# Substitutions in a nanobody against a bacterial SH3 domain protein

The target is a dipeptidyl-peptidase SH3 domain-containing protein from Sphingomonadaceae bacteria.

Target sequence: MALDPRTHAARRDLADIRLAEYVFAPHYVEPLARIVLRDGVLRESPAADAAIVTHVKAGEAFDLLDTVGETMWGIATQQGLVGYIKAEAIGAGPQEAQA

Starting nanobody: QVQLQESGGGTVQPGGSLKLSCSAAPELAGKIDTEGWFRQAPGQEREFVAGISWESRLKYYADSVKGRFTISRDNAMNAVYLQMNSVKAEDTAVYYCAADDGPQIPTGDEDFKYWGQGTQVTVSS

The predicted pose of the binder on its target:
């Protein structure tokens, strides 16, 4: 059974640890809660011209799973979609920065 | 000469717990972006166990230890820890702390620049 990579955070090399009972991967990552700092796009791969999965708006929640160069792989949790976004668009958010 | 120093190894019973520590030499301060643990049992290849990125704070685990081991970092002590819970006989190995000055978490041993000398963990009844 193959899972859709746009809705389930599993790559050949790495998977969200919450999927460990459902998918095999050689390595797993604990997601980190982040937020989208500014409007941007979630793409299917790290390439700047990769197909767009969805658009995200500032303030949306993002579960960070990996960094790939200047991009971040993770989950736009309010939309339930997985992909790559420019790292500069993702941050800890005002509440964590104030703590 | 020694840039990373492991401690905390020893003998532990199956199902038990053990905490390993890794300290970085002062000359590495501010140069390390990634730290991790590898292990090697006799006659086997060295394998990745767990890793942590200093910048992103992401934590990565090998399939064989997921749910049982936890990697963590103490910035004040400049130390990285591996909490080993529910240990099994197959966890018996020499555990190595490794570090790199790149921004990504590498999971292969060829990706790490700095290595400790290793600490023995033995799981026996």
């Amino acid at each position: 059974m193959a899972l859709d990579p746009r809705t389930h955070a599993a790559r050949r090399d790495l998977a969200d640890i919450r999927l460990a009972e459902y998918v095999f991967a050689p390595h797993y990552v604990e997601p980190l809660a982040r937020i989208v700092l500014r409007d941007g796009v979630l793409r299917e791969s790290p390439a700047a011209d990769a197909a767009i999965v969805t658009h995200v708006k500032a303030g949306e929640a993002f579960d960070l799973l990996d960094t790939v160069g200047e991009t971040m792989w993770g989950i736009a949790t309010q939309q339930g979609l997985v992909g790559y976004i420019k790292a500069e668009a993702i941050g800890a958010g005002p509440q964590e920065a104030q703590a | 000469q020694v840039q990373l120093q492991e401690s905390g190894g020893g003998t532990v019973q199956p199902g038990g717990s053990l905490k390993l520590s890794c300290s970085a030499a002062p000359e590495l301060a501010g140069k390390i972006d990634t730290e991790g643990w590898f292990r090697q049992a006799p006659g086997q290849e060295r394998e990745f166990v767990a890793g942590i990125s200093w910048e992103s704070r992401l934590k990565y685990y090998a399939d064989s230890v997921k749910g049982r081991f936890t990697i963590s970092r103490d910035n004040a002590m400049n130390a990285v820890y591996l909490q080993m819970n529910s240990v099994k006989a197959e966890d018996t190995a020499v555990y190595y702390c490794a570090a790199d000055d790149g921004p990504q978490i590498p999971t292969g041993d060829e990706d790490f620049k700095y290595w400790g000398q290793g600490t023995q963990v033995t799981v026996s009844s």

The site combines strand residues, including Leu14, His27 to Val29, Leu32, Arg34 and Leu64 to Thr67, with nearby loops and helical residues. The nanobody meets it mainly through CDR2 and the adjoining framework. Numbering is sequential along each chain, with no antibody scheme.

All structures and changes in binding here are computed, not measured. Each step alters the reference, meaning the best nanobody so far, and is compared with it.

## Ser56 to Gly and Tyr60 to Ser

How does this CDR2 pair affect predicted binding? Ser56 makes a backbone hydrogen bond to the target's Arg34, while Tyr60 rests against the target's Leu14, Val29 and Asp66 and hydrogen-bonds to Asp66.

Predicted binding suffers badly, and no reliable complex emerges. Losing the aromatic ring could be responsible, though glycine may also loosen the loop.

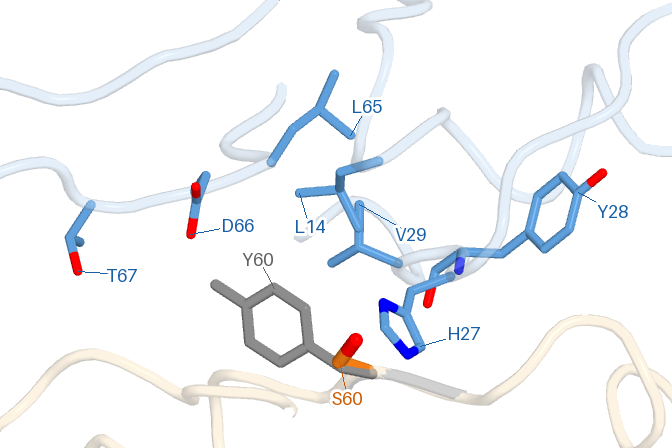
Tyr60 to Ser overlaid on the earlier pose near Leu14, Val29 and Asp66, with the old side chain gray, the new one orange and target residues blue. Here and below, any dashes link polar atoms that lie close in one sampled model; the text follows the consensus of the predictions, so the two can differ.

## Tyr60 to Glu

Would changing only this tyrosine, with its ring contacts and hydrogen bond, make a stronger or a weaker candidate?

Far weaker, the prediction says, with no settled placement. Glutamate probably covers the target's Leu14 and Val29 poorly, and it would bring negative charge toward Asp66.

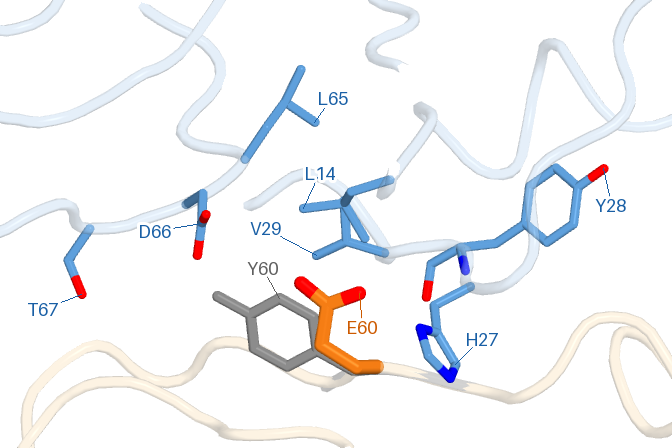
Tyr60 to Glu overlaid on the earlier pose, near the target's Leu14, Val29 and Asp66.

## Ser56 to Phe and Leu58 to Phe

Do these substitutions weaken modelled binding? Ser56 bonds to the target's Arg34, and Leu58, also in CDR2, nestles among the target's Val29, Leu32, Leu64, Leu65 and Asp66.

Yes, predicted binding falls sharply, and the docking is uncertain. Either ring might crowd the interface.

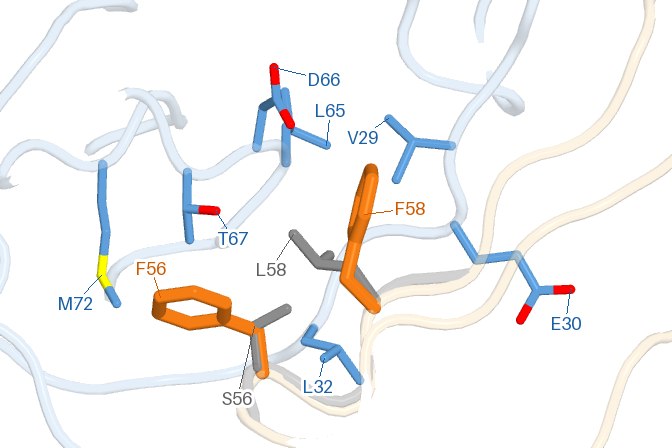
Ser56 to Phe and Leu58 to Phe overlaid on the earlier pose, near the target's Val29, Leu32 and Thr67.

## Trp54 to Leu

Will the target be held less tightly in the model after this change? Trp54 lies in CDR2 but has no lasting contact with the target.

No, more tightly, by prediction, and Leu54 enters the reference. Leucine makes no consistent contact either, so the contacts leave the gain unexplained.

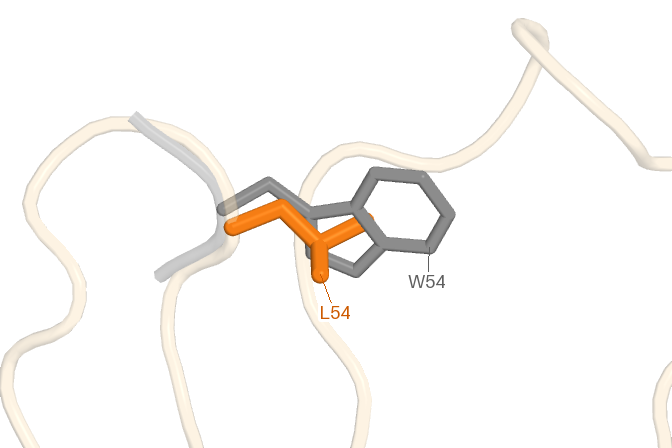
Trp54 to Leu, with no target residue close enough to draw.

## Phe112 to Tyr

What does adding a hydroxyl to this CDR3 residue do? Phe112 does not consistently touch the target.

Predicted binding suffers greatly, and the nanobody's position becomes unclear. No lost contact accounts for this. Perhaps the hydroxyl disturbs the nanobody's own packing.

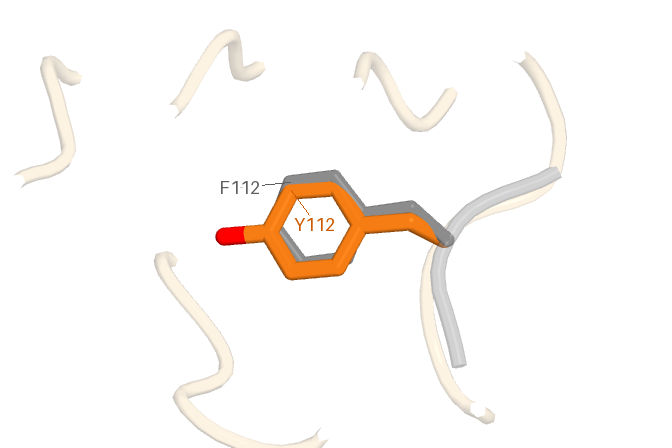
Phe112 to Tyr overlaid on the earlier pose, with no target residue close enough to draw.

## Arg57 to Gly

Is the glycine variant a stronger or a weaker candidate? Arg57, in CDR2, leans on the target's Gln98 and sits near the target's Arg34, another positive charge.

Stronger, the model suggests, and Gly57 joins Leu54 in the reference. Glycine only grazes the target's Leu32, so the benefit probably comes from relieving charge repulsion, perhaps helped by a freer backbone.

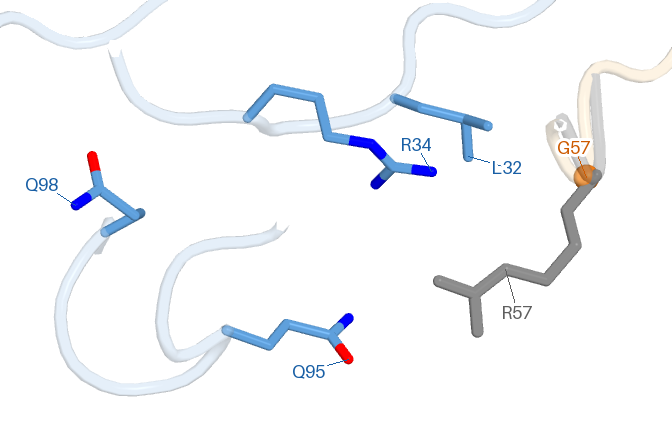
Arg57 to Gly beside the target's Leu32, Arg34, Gln95 and Gln98.

## Leu58 to Trp

Does tryptophan here weaken modelled binding? Leu58 occupies the largely nonpolar patch formed by the target's Val29, Leu32 and Leu64 to Asp66.

Yes, the predicted loss is large, and no dependable arrangement is found. Tryptophan is hydrophobic too, but is probably too bulky for the space.

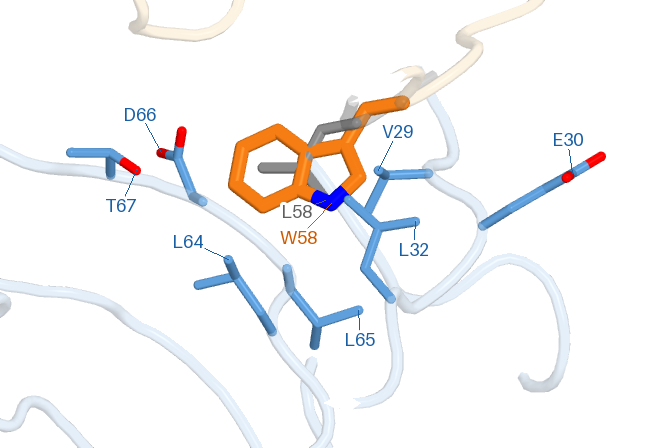
Leu58 to Trp among the target's Val29, Leu32, Leu64 and Leu65.

## Leu58 to Ile

Will the target be bound less tightly with leucine's isomer in that same patch?

Yes, much less tightly, as predicted. Ile58 still reaches the target's Leu32, Leu64, Leu65 and Asp66 but misses Val29, and the binder's Tyr61 no longer rests on the target's Glu30. Isoleucine branches closer to the backbone, so shape seems to matter even at equal size.

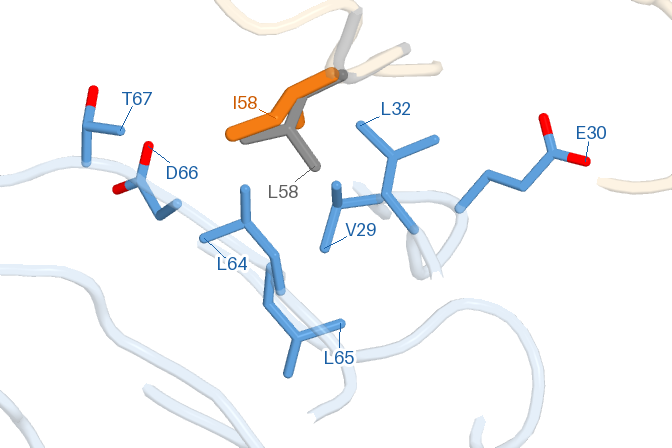
Leu58 to Ile among the target's Val29, Glu30, Leu32 and Leu64.

## Leu58 to Phe

What is the effect of phenylalanine alone, replacing the leucine that lies between the target's Val29, Leu32 and Leu64?

Predicted binding suffers severely, with no trustworthy complex. The rigid ring probably does not fit. This substitution could explain the earlier double-phenylalanine result without any help from position 56.

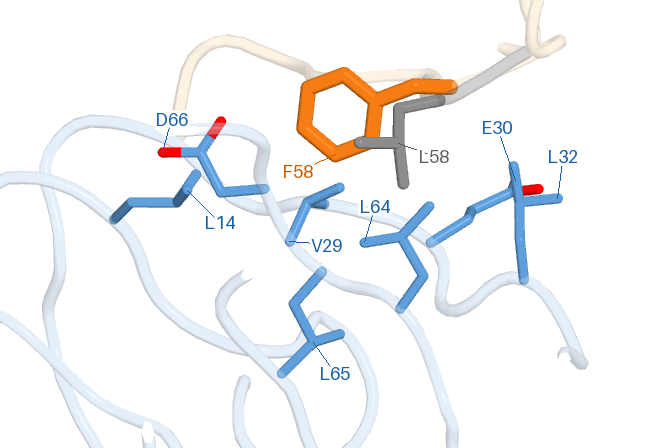
Leu58 to Phe overlaid on the earlier pose, near the target's Val29, Leu32 and Leu64.

## Ser56 to Arg and Leu58 to Asn

Would this pair make a stronger or a weaker candidate? Ser56 provides the backbone bond to the target's Arg34, and Leu58 covers the nonpolar patch.

Much weaker, in the model. Arg56 keeps that bond, touches the target's Leu64 and Thr67, and hydrogen-bonds to Thr67. Asn58 touches the target's Val29 and Leu32 and bonds to the backbone of Glu30 and Leu64, while the binder's Tyr60 gains a bond to the target's Leu65 backbone. These bonds may not repay the lost hydrophobic contact, though arginine's charge could also contribute.

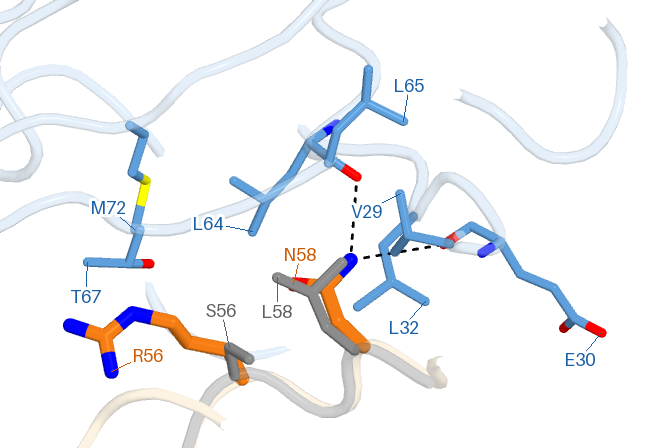
Ser56 to Arg and Leu58 to Asn near the target's Glu30, Leu32, Leu64 and Thr67.

## Ser56 to Asn and Tyr60 to Val

Does this combination weaken modelled binding? Ser56 bonds to the target's Arg34, while Tyr60 lies against the target's Leu14 and Val29 and bonds to Asp66.

Yes, predicted binding drops steeply, with no clear docking. Valine is nonpolar but lacks tyrosine's reach and hydroxyl, a plausible cause that cannot be separated from the effect of Asn56.

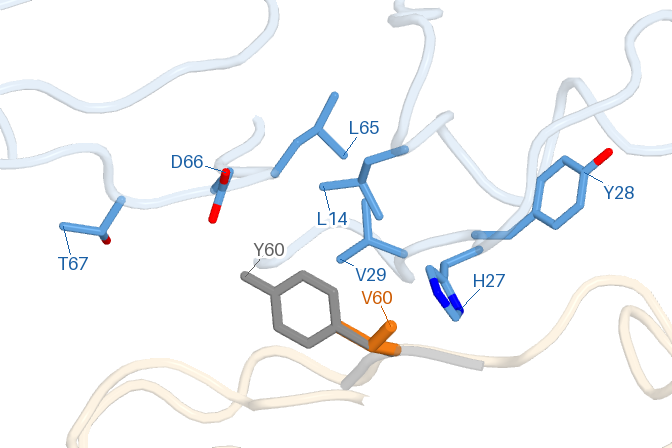
Tyr60 to Val near the target's Leu14, Val29 and Asp66.

## Tyr60 to Asn

Will the target be bound less tightly when an amide replaces the tyrosine that spans its Leu14, Val29 and Asp66?

Yes, far less tightly, by prediction, and the placement is again unreliable. Asparagine can donate a hydrogen bond but is short and polar. The position appears to need tyrosine's reach and broad surface.

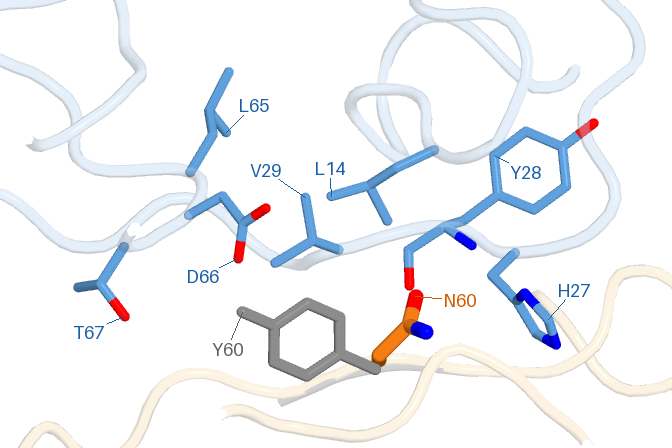
Tyr60 to Asn overlaid on the earlier pose, near the target's Leu14, Val29 and Asp66.

## Ser56 to Thr and Ile105 to Thr

What effect do these threonines have? Ser56 has its backbone bond to the target's Arg34, whereas Ile105, in CDR3, makes no persistent target contact.

Predicted binding improves, and both are carried into the reference. Thr56 keeps the bond and adds contact with the target's Leu64, plausibly through its extra methyl group. Thr105 hydrogen-bonds to the target's Asp66, which isoleucine's side chain cannot do. Either or both may supply the gain.

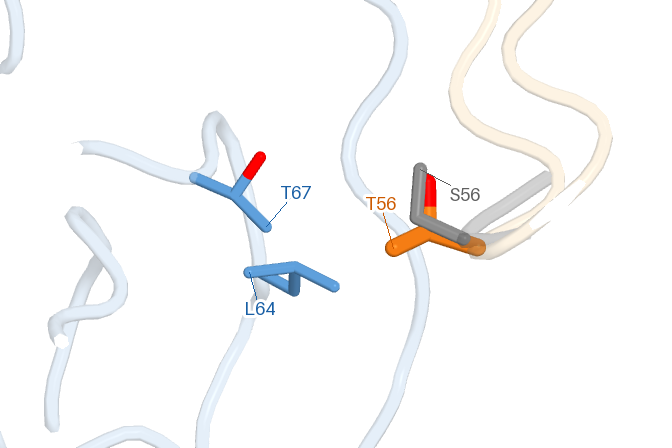
Ser56 to Thr beside the target's Leu64 and Thr67.

## Leu58 to Gln

Is the candidate stronger or weaker with glutamine in place of the leucine that contacts the target's Val29, Leu32 and Leu64 to Asp66?

Far weaker, according to the model. Gln58 touches the target's Leu32, Leu64 and Leu65 and bonds to the Leu64 and Leu65 backbone, but loses Val29 and Asp66. The binder's Lys59 gains contact with the target's Glu30. Polar bonds seem a poor trade for a close nonpolar fit.

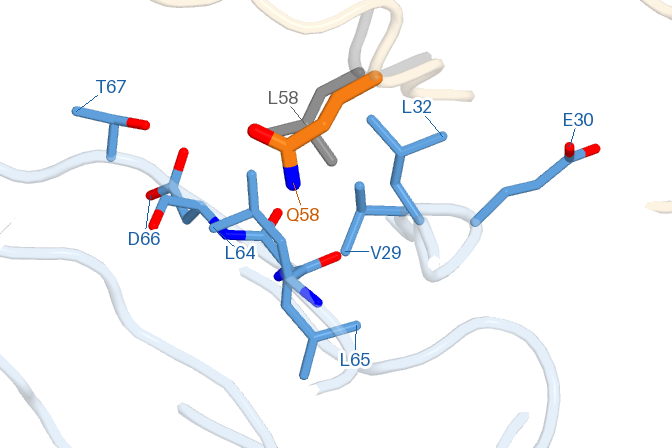
Leu58 to Gln among the target's Val29, Leu32, Leu64 and Leu65.

## Thr56 to Val and Thr107 to Leu

Do these nonpolar replacements weaken modelled binding? Thr56 bonds to the target's Arg34 and touches Leu64, while Thr107, in CDR3, just brushes the target's His27.

Yes, binding is predicted to weaken. Val56 retains both interactions and adds the target's Thr67, and Leu107 settles against His27. The contacts do not explain the decline, and neither substitution can be singled out.

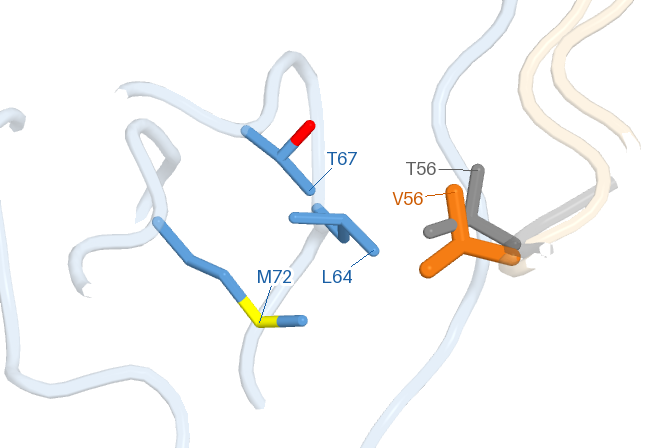
Thr56 to Val near the target's Leu64, Thr67 and Met72.

## Leu58 to Pro

Will the target be bound less tightly with proline replacing the leucine in its nonpolar patch?

Yes, less tightly, in the prediction. Pro58 keeps the target's Leu32, Leu64 and Leu65 but loses Val29 and Asp66. The binder's Thr56 parts from the target's Arg34 and Leu64, and Tyr61 from Glu30, while the binder's Lys59 gains contact with Glu30 and Tyr60 bonds to the Leu65 backbone. Proline's constrained ring probably reshapes the loop.

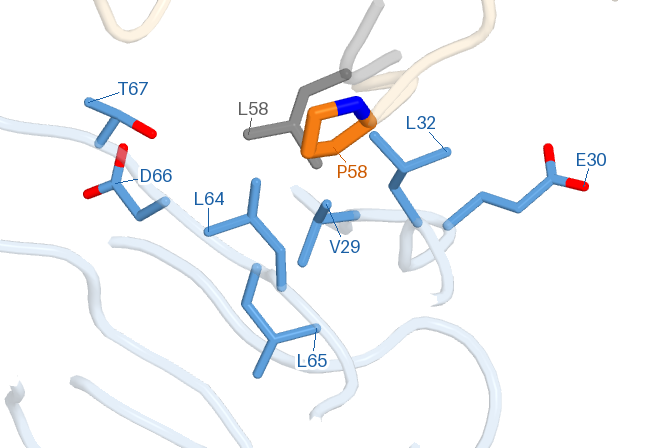
Leu58 to Pro among the target's Val29, Glu30, Leu32 and Leu64.

## Leu58 to Trp, alongside Thr56 and Thr105

What does tryptophan do in the updated reference, where Leu58 still meets the target's Val29, Leu32 and Leu64 to Asp66?

Predicted binding again suffers heavily, with no convincing complex. The threonines apparently do nothing to make room for the large ring.

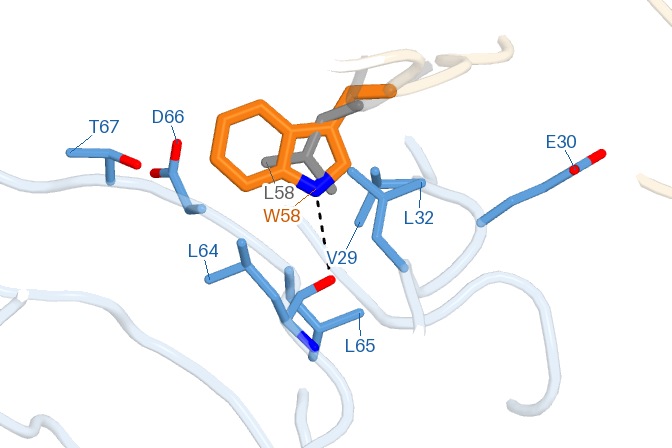
Leu58 to Trp near the target's Val29, Leu32, Leu65 and Asp66.

## Thr34 to Gln and Ser53 to Asn

Would these amides make a stronger or a weaker candidate? Neither the binder's Thr34, in CDR1, nor its Ser53, in CDR2, has a regular target contact.

Neither; predicted binding is about the same, and the reference stays. Gln34 remains out of steady contact and Asn53 only skims the target's Thr67, probably too little to matter.

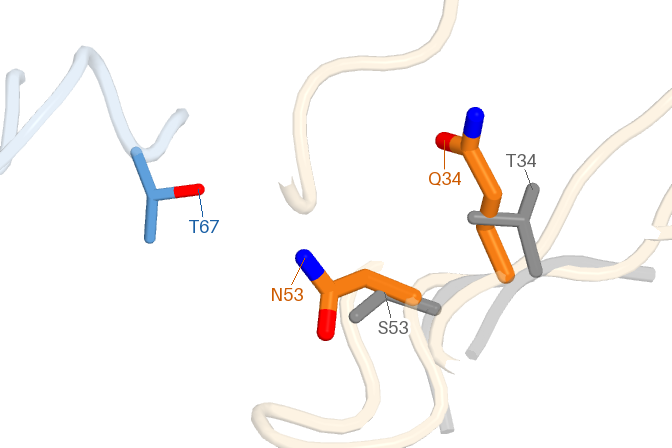
Thr34 to Gln and Ser53 to Asn, with the target's Thr67.

## Leu58 to Thr and Lys59 to Gln

Does this CDR2 pair weaken modelled binding? Leu58 fills the nonpolar patch, and Lys59 bonds backbone to backbone with the target's Glu30.

Yes, the predicted loss is large. Gln59 preserves the bond, but Thr58 makes only glancing contact with the target's Val29, Glu30, Leu32, Leu64 and Leu65. An underfilled patch is the likely cause, although losing lysine's charge near Glu30 may contribute.

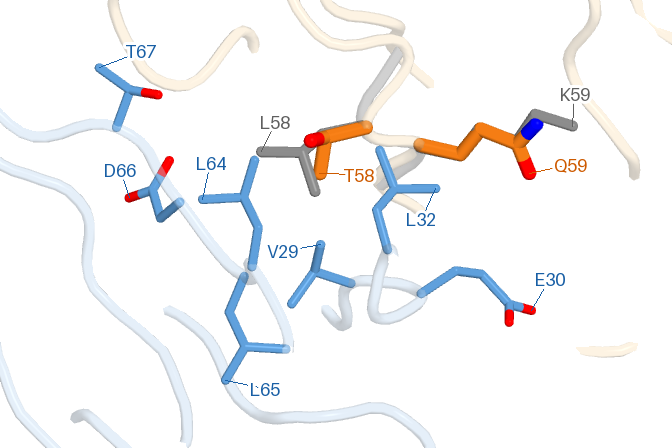
Leu58 to Thr and Lys59 to Gln near the target's Val29, Glu30, Leu32 and Leu64.

## What this target wants from a binder

The best design carries Trp54 to Leu, Ser56 to Thr, Arg57 to Gly and Ile105 to Thr. It is predicted to bind far better than the starting nanobody, with a confidently modelled interface.

Final nanobody: QVQLQESGGGTVQPGGSLKLSCSAAPELAGKIDTEGWFRQAPGQEREFVAGISLETGLKYYADSVKGRFTISRDNAMNAVYLQMNSVKAEDTAVYYCAADDGPQTPTGDEDFKYWGQGTQVTVSS

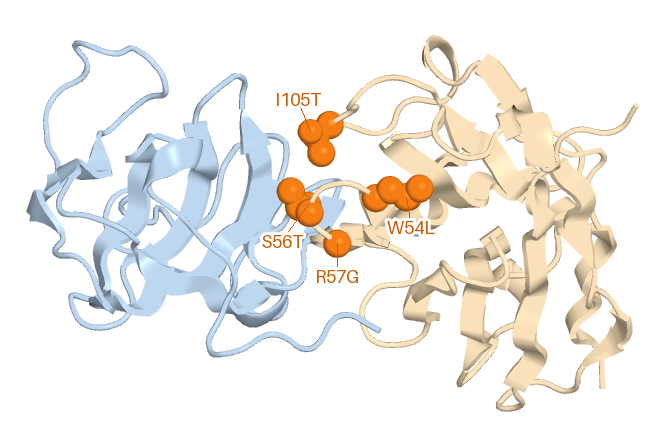
The whole final complex, with the target pale blue, the binder pale orange and side chains that differ from the start as orange spheres.

Above all, the predictions favor keeping the binder's Leu58 and Tyr60. Leucine fits the patch around the target's Val29, Leu32, Leu64 and Leu65, where larger, polar and differently shaped replacements all fare worse. Tyrosine combines a ring against the target's Leu14 and Val29 with a hydrogen bond to Asp66.

Backbone bonds link the binder's Lys59, Tyr61 and Asp63 to the target's Glu30, Tyr28 and Pro26. The binder's Phe48 rests on the target's His27, and its Lys66 on Ala20 and Tyr28. These framework residues go unvaried, so their side-chain preferences remain open.

Around this core, the predictions favor glycine over arginine at binder position 57, near the target's Arg34, and threonines at 56 and 105, supported as a pair, to reach the target's Leu64 and Asp66. They also favor Leu54 and Phe112, although neither steadily touches the target. What they discourage is bulk at 58, loss of the ring at 60, positive charge beside the target's Arg34, and trading snug hydrophobic contact for extra hydrogen bonds.